Client: The target is an HPt domain-containing protein from Niabella, possibly just one domain of it. Where does my nanobody sit on it?

Target: MLATMTEPVLHNAETPYNSLDYLKDLLGNDANAVNDILNEIKVQWQEDRLHLGQAVAATDLEEVKRLLHRIKSTFSPLGPGHVLYLGVVTNGESFLEKRGSLSGDQDYWQKFMEDTEQMVGALPKEAH

Starting nanobody: QVQLVESGGGLVQAGGSLRLSCAASGSISDFDDLGWYRQAPGKQRELVATILGRGAIKYADSVKGRFTISRDNAKNTVYLQMNSLKPEDTAVYYCRHVVVRFGSYDDYWGQGTQVTVSS

Structure prediction before any mutation:
Amino acid sequence: MLATMTEPVLHNAETPYNSLDYLKDLLGNDANAVNDILNEIKVQWQEDRLHLGQAVAATDLEEVKRLLHRIKSTFSPLGPGHVLYLGVVTNGESFLEKRGSLSGDQDYWQKFMEDTEQMVGALPKEAH
Amino acid sequence: QVQLVESGGGLVQAGGSLRLSCAASGSISDFDDLGWYRQAPGKQRELVATILGRGAIKYADSVKGRFTISRDNAKNTVYLQMNSLKPEDTAVYYCRHVVVRFGSYDDYWGQGTQVTVSS
Repeated sequence: MLATMTEPVLHNAETPYNSLDYLKDLLGNDANAVNDILNEIKVQWQEDRLHLGQAVAATDLEEVKRLLHRIKSTFSPLGPGHVLYLGVVTNGESFLEKRGSLSGDQDYWQKFMEDTEQMVGALPKEAH
Repeated sequence: QVQLVESGGGLVQAGGSLRLSCAASGSISDFDDLGWYRQAPGKQRELVATILGRGAIKYADSVKGRFTISRDNAKNTVYLQMNSLKPEDTAVYYCRHVVVRFGSYDDYWGQGTQVTVSS
């Protein structure tokens, strides 16, 4: 068995982006595949938003933590520098870690969901 | 640091099957983007199959219906089941793991495994 290690290519996002370049690279610039994944992201987000709203309303801290992790996975195909992914990390997970509870934050989480929804709606469609 | 080891390649007659494995030395996260790519002599490397994010799977049109990508998180392994192989599938097959971090990512490639489909 021949095992060859190559140095990983480290990619740092110096500026948050909303482009699809990361996803296009993963999918070999196949426009149909890109559009299918974008549709899947949109569908998954609709389900995630519903469940997150319910968990916030129920003040279910552990479920909110679980859902934020899930939502991060929903957006990860866009890349770790994409505004959707970074929004979950910073405005979702990091915020909740600092707060340690959901108490008094219902309006914050409503705003978070609305801002995320707006960014999802702004995702472009790729032409053939 | 992640090491990727492909196995399962070889010589097979057209119509046959092979199963490729890509074992990772570290844990695979739900955030990792996983895939198989191939490069035939004189051609550019091309997508074969991916598993992205929360399990969204895409195949290249040329392999759709014949190849199946899967993963086993307990074994940190990604598989490519290749059925109904054609001579056109002859290539070096590479697995790829993109490990997602805060504000960055690491892009790992395996060394490749040769698949040769004889007519």

Consultant: On a mostly helical surface including target Y22 to L27, I37 and H69 to P77, with CDR3 reaching the loop around target H11. All structures and binding outcomes here are computed, not measured.

Client: Is binding gained or reduced with the nanobody edits D to S at position 30 and Y to T at position 108?

Consultant: Greatly reduced, the prediction says. D30 in CDR1 has no steady contact, while Y108 in CDR3 rests against target P8. The mutant cannot be placed reliably, and neither edit can be singled out. The start remains the current lead.

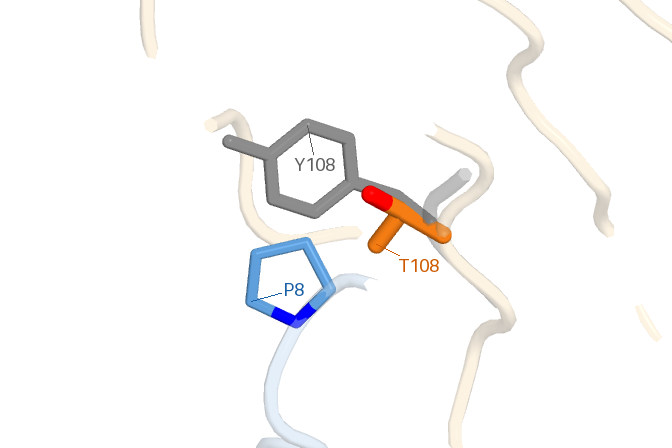
Y to T at position 108, overlaid on the earlier pose near target P8, with the old side chain gray, the new orange and target residues blue. Only one of the repeated predictions is pictured each time, with dashes for its possible hydrogen bonds; a bond that most other predictions lack is treated as absent in the text.

Client: How would you sum up R to A at position 54 with Y to A at position 105?

Consultant: No real predicted change, so neither is kept. In CDR2, R54 forms a salt bridge with target D48 and a hydrogen bond with T74; alanine only touches S73. In CDR3, A105 loses target Y22 but keeps its backbone hydrogen bond to H11. A new salt bridge from binder K58 to target E40 may compensate.

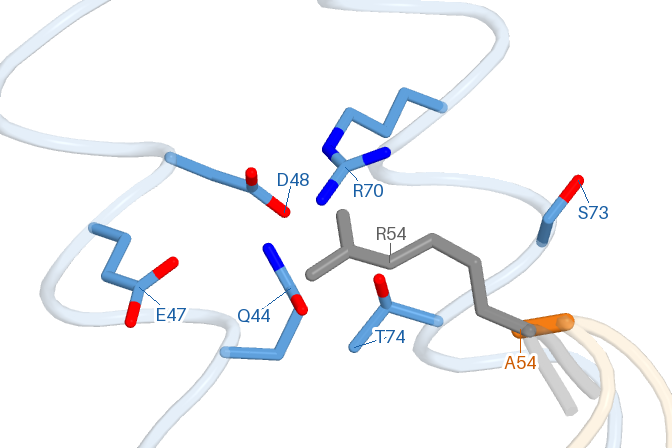
R to A at position 54, with target Q44, D48, R70, S73 and T74.

Client: What do L to V at position 52 and D to E at position 107 do to affinity?

Consultant: They sharply reduce predicted affinity, leaving no dependable pose. L52 nestles among target L26, L27, I37 and P77, while D107's backbone bonds to target V9. Shorter valine may underfill that hydrophobic patch, but the edits aren't separated.

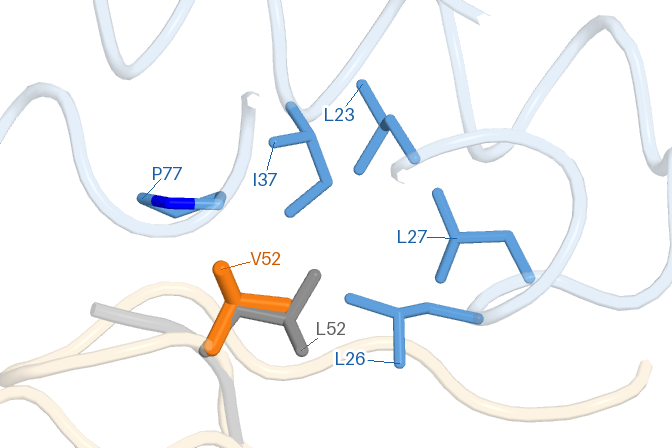
L to V at position 52, overlaid on the earlier pose near target L26, L27, I37 and P77.

Client: Is binding gained or reduced with G to D at position 55 and K to N at position 58?

Consultant: Gained, by a large predicted margin, making this the current lead. In CDR2, D55 grazes target E40 and Q44, where glycine has no steady contact. N58 keeps target L27, A33 and I37 but loses lysine's salt bridge to D36. Binder F31 and R54 gain hydrogen bonds to target S76 and R70, and binder A56 meets target I37, so the loops may settle better.

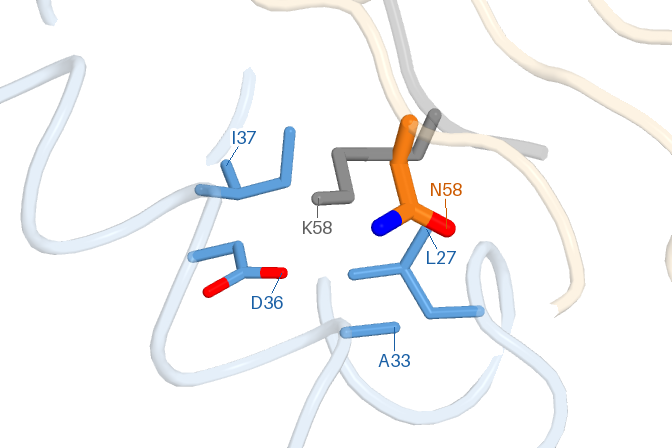
K to N at position 58, with target L27, A33, D36 and I37.

Client: Your short verdict on D to H at position 30 with R to H at position 96?

Consultant: A steep predicted decline, with no trustworthy pose. D30 only brushes target S73 and S76, whereas R96 in CDR3 pairs with target D25. Histidine, shorter and mostly neutral, probably cannot sustain that salt bridge, though either edit could be responsible.

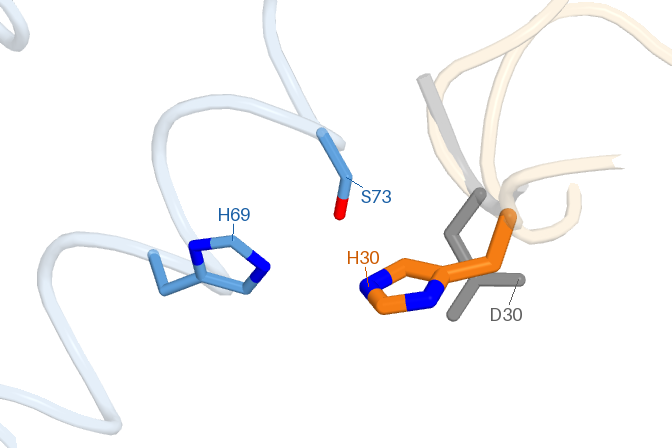
D to H at position 30, overlaid on the earlier pose near target H69 and S73.

Client: What happens to affinity with R to E at position 54 and Y to Q at position 105?

Consultant: It is predicted to plunge, and the pose becomes uncertain. R54 pairs with target D48, and Y105 lies against target H11, Y22 and P80. Alanines at both positions are tolerated in the starting design, so the new residues may be the trouble, perhaps through glutamate repelling target D48.

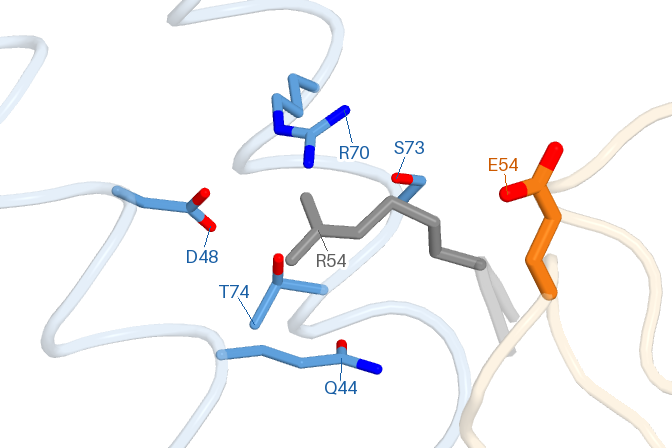
R to E at position 54, overlaid on the earlier pose near target Q44, D48 and R70.

Client: Does F to K at position 102 gain or lose binding?

Consultant: Neither; predicted binding is about level, so the current lead stands. This CDR3 ring covers target L86, V89 and T90, while lysine keeps only V89. That extra packing appears dispensable.

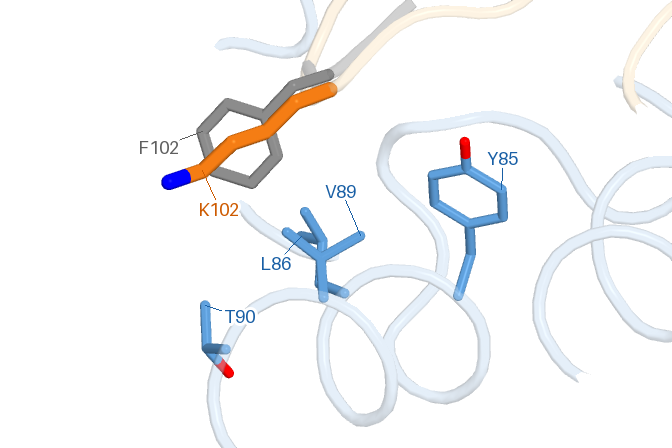
F to K at position 102, with target Y85, L86, V89 and T90.

Client: Briefly, what follows from F to W at position 31?

Consultant: A decline in modelled binding. F31 in CDR1 fits against target H69, K72 and S73. Tryptophan keeps K72 and the backbone hydrogen bond to target S76 but loses H69 and S73, suggesting the larger ring fits less well.

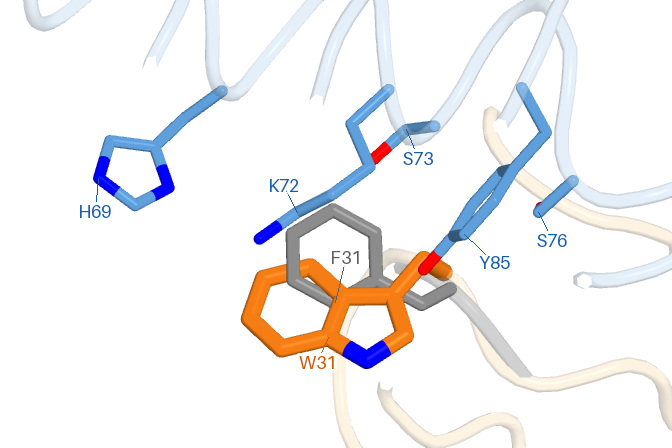
F to W at position 31, with target H69, K72, S73 and S76.

Client: What does F to W at position 31 do to affinity alongside V to Y at position 98?

Consultant: Reduces it greatly, by prediction, with no convincing pose. V98 in CDR3 touches target Y22. Since tryptophan alone costs less, tyrosine probably adds harm, perhaps by crowding Y22.

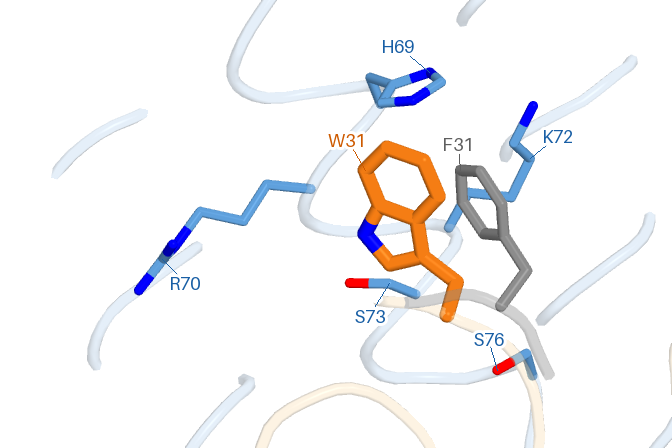
F to W at position 31, overlaid on the earlier pose near target H69, K72 and S73.

Client: Is binding gained or reduced with N to F at position 58 and D to I at position 107?

Consultant: Reduced, in the prediction. Of target L27, A33 and I37, F58 keeps only A33. I107 touches target H11 but loses the backbone bond to V9. Binder R96's salt bridge to target D25 also goes, though which edit causes that is unclear.

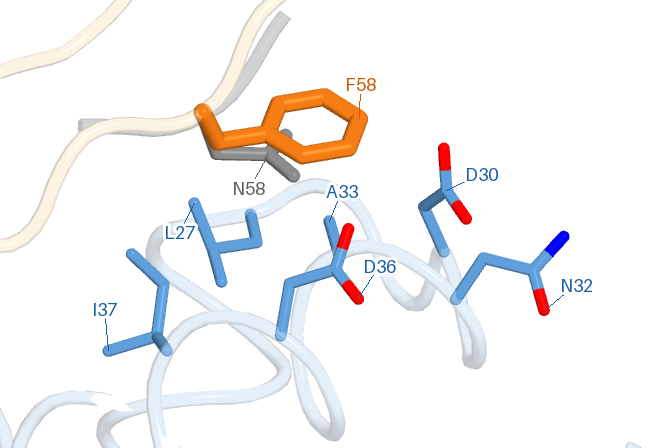
N to F at position 58, with target L27, A33 and I37.

Client: Describe the consequence of D to M at position 55.

Consultant: Improvement, as computed, and this becomes the current lead. Aspartate merely skims target E40 and Q44; methionine packs against both, plus I37, I41, T74 and P77. Burying a flexible, nonpolar chain there apparently outweighs losing binder R54's salt bridge to target D48.

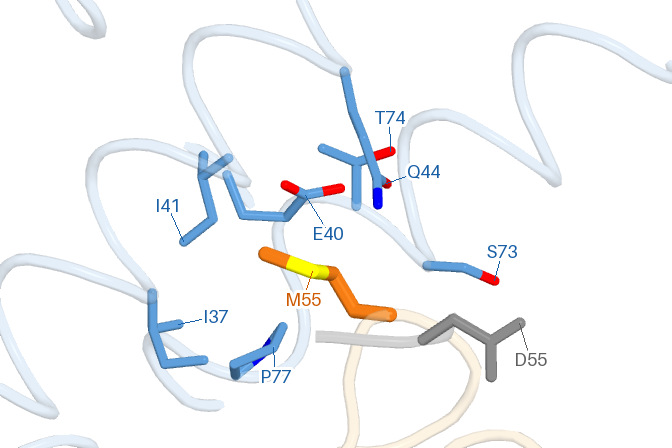
D to M at position 55, with target I37, E40, I41, Q44, T74 and P77.

Client: How does affinity respond to R to H at position 96 with Y to I at position 105?

Consultant: It is expected to fall steeply, and no reliable pose emerges. R96's bridge to target D25 and Y105's contacts with target H11, Y22 and P80 are at stake. Both mutants carrying H96 fare badly, which implicates the bridge without isolating it.

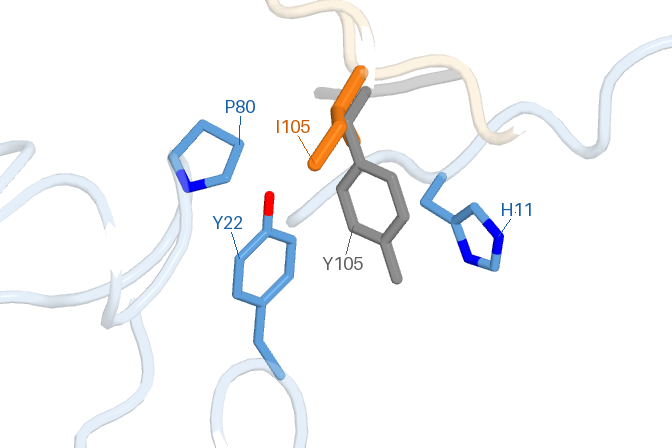
Y to I at position 105, overlaid on the earlier pose near target H11, Y22 and P80.

Client: Is it a gain or a loss for N to V at position 58 with D to S at position 107?

Consultant: A predicted gain, and both edits join the current lead. N58 by now touches only target L27; valine reaches I37 too, and binder L52 regains target L27. S107 brushes target E7 and P8 and removes a negative charge near target D25. Better hydrophobic packing, less repulsion or both could explain it.

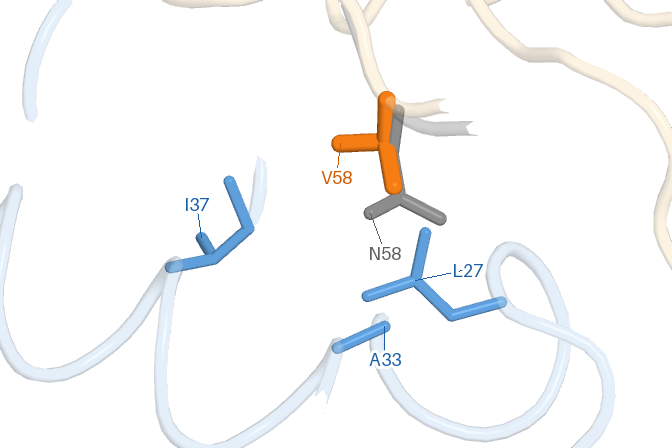
N to V at position 58, with target L27, A33 and I37.

Client: And A to I at position 56, in brief?

Consultant: A large predicted decline. Alanine grazes target I37, and isoleucine adds only a slight touch on P77. Meanwhile binder M55 loses target E40 and I41, and binder L52 loses target L27. The added bulk seems to dislodge its CDR2 neighbors.

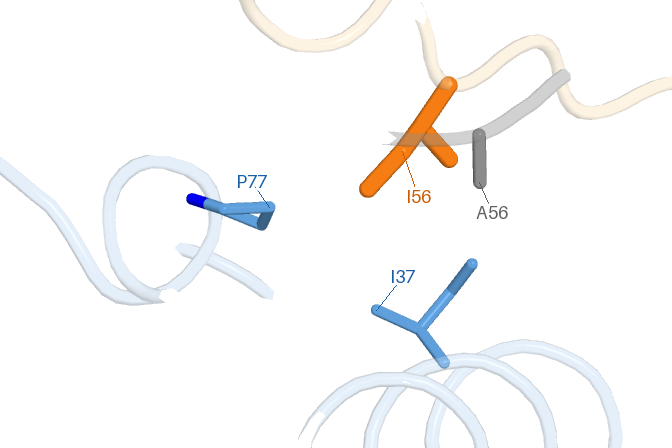
A to I at position 56, with target I37 and P77.

Client: What does A to I at position 56 do to affinity together with V to N at position 58?

Consultant: Reduces it heavily in the model. I56 now presses on target I37 and E40, but N58 loses target L27, and binder L52 and M55 suffer the same losses as with I56 alone. Restoring asparagine offers no rescue.

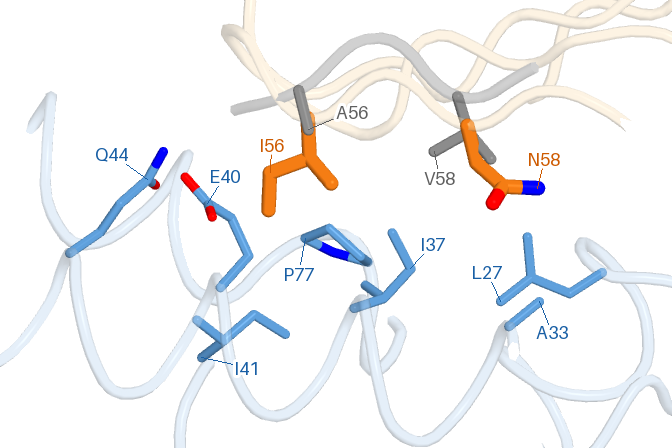
A to I at position 56 and V to N at position 58, with target L27, I37, E40 and I41.

Client: Is binding gained or reduced with M to D at position 55?

Consultant: Predicted binding is greatly reduced. Methionine's packing against target I37, E40, I41, T74 and P77 gives way to a faint touch on S73. A short, charged side chain seems poorly suited to this partly hydrophobic spot beside acidic E40.

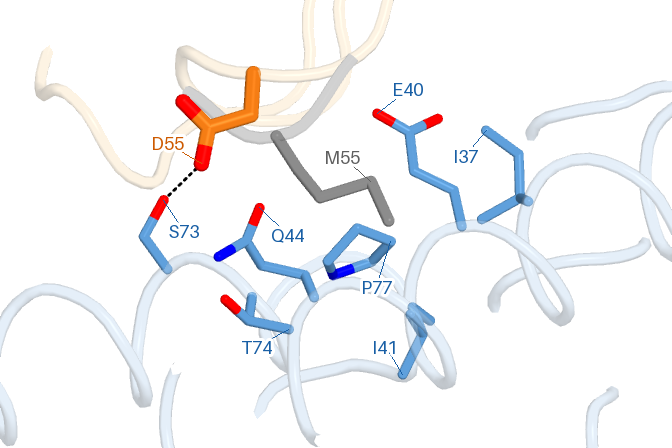
M to D at position 55, with target I37, E40, I41, S73, T74 and P77.

Client: Which design is best overall?

Consultant: The one with G to M at position 55, K to V at position 58 and D to S at position 107. It is predicted to bind far better than the start, with a confidently modelled interface.

Final nanobody: QVQLVESGGGLVQAGGSLRLSCAASGSISDFDDLGWYRQAPGKQRELVATILGRMAIVYADSVKGRFTISRDNAKNTVYLQMNSLKPEDTAVYYCRHVVVRFGSYDSYWGQGTQVTVSS

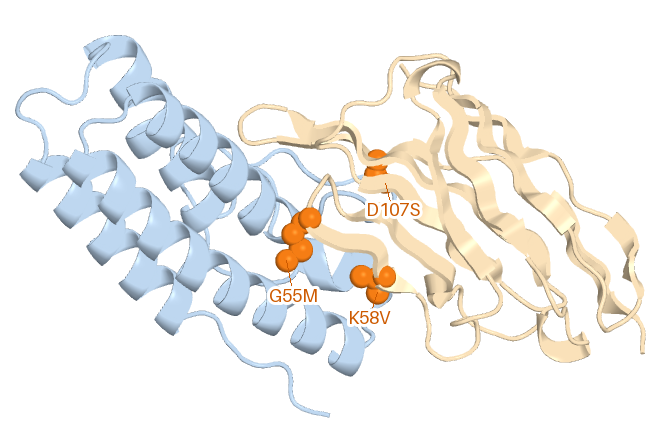
The final complex, with the target pale blue, the binder pale orange and side chains differing from the start as orange spheres.

Client: So what does this target want from a binder?

Consultant: The predictions favor a hydrophobic CDR2 face, with L52, M55 and V58 covering target L26, L27, I37, I41 and P77. Methionine at 55 has the clearest support. They also favor phenylalanine at 31, small alanine at 56, and probably compact valine at 98, arginine at 96 opposite target D25, and a small neutral residue at 107. Binder D33 and Y37 hydrogen bond to target Y22 and L26, but no mutant varies them.

Position 102 tolerates lysine, and the starting design tolerates alanines at 54 and 105. The predictions argue against extra bulk at 31 or 56 and against returning 55 to aspartate. Less certainly, because the edits come paired, they disfavor aromatic rings at 58 or 98, shortening 52, an acid at 54 and histidine at 96.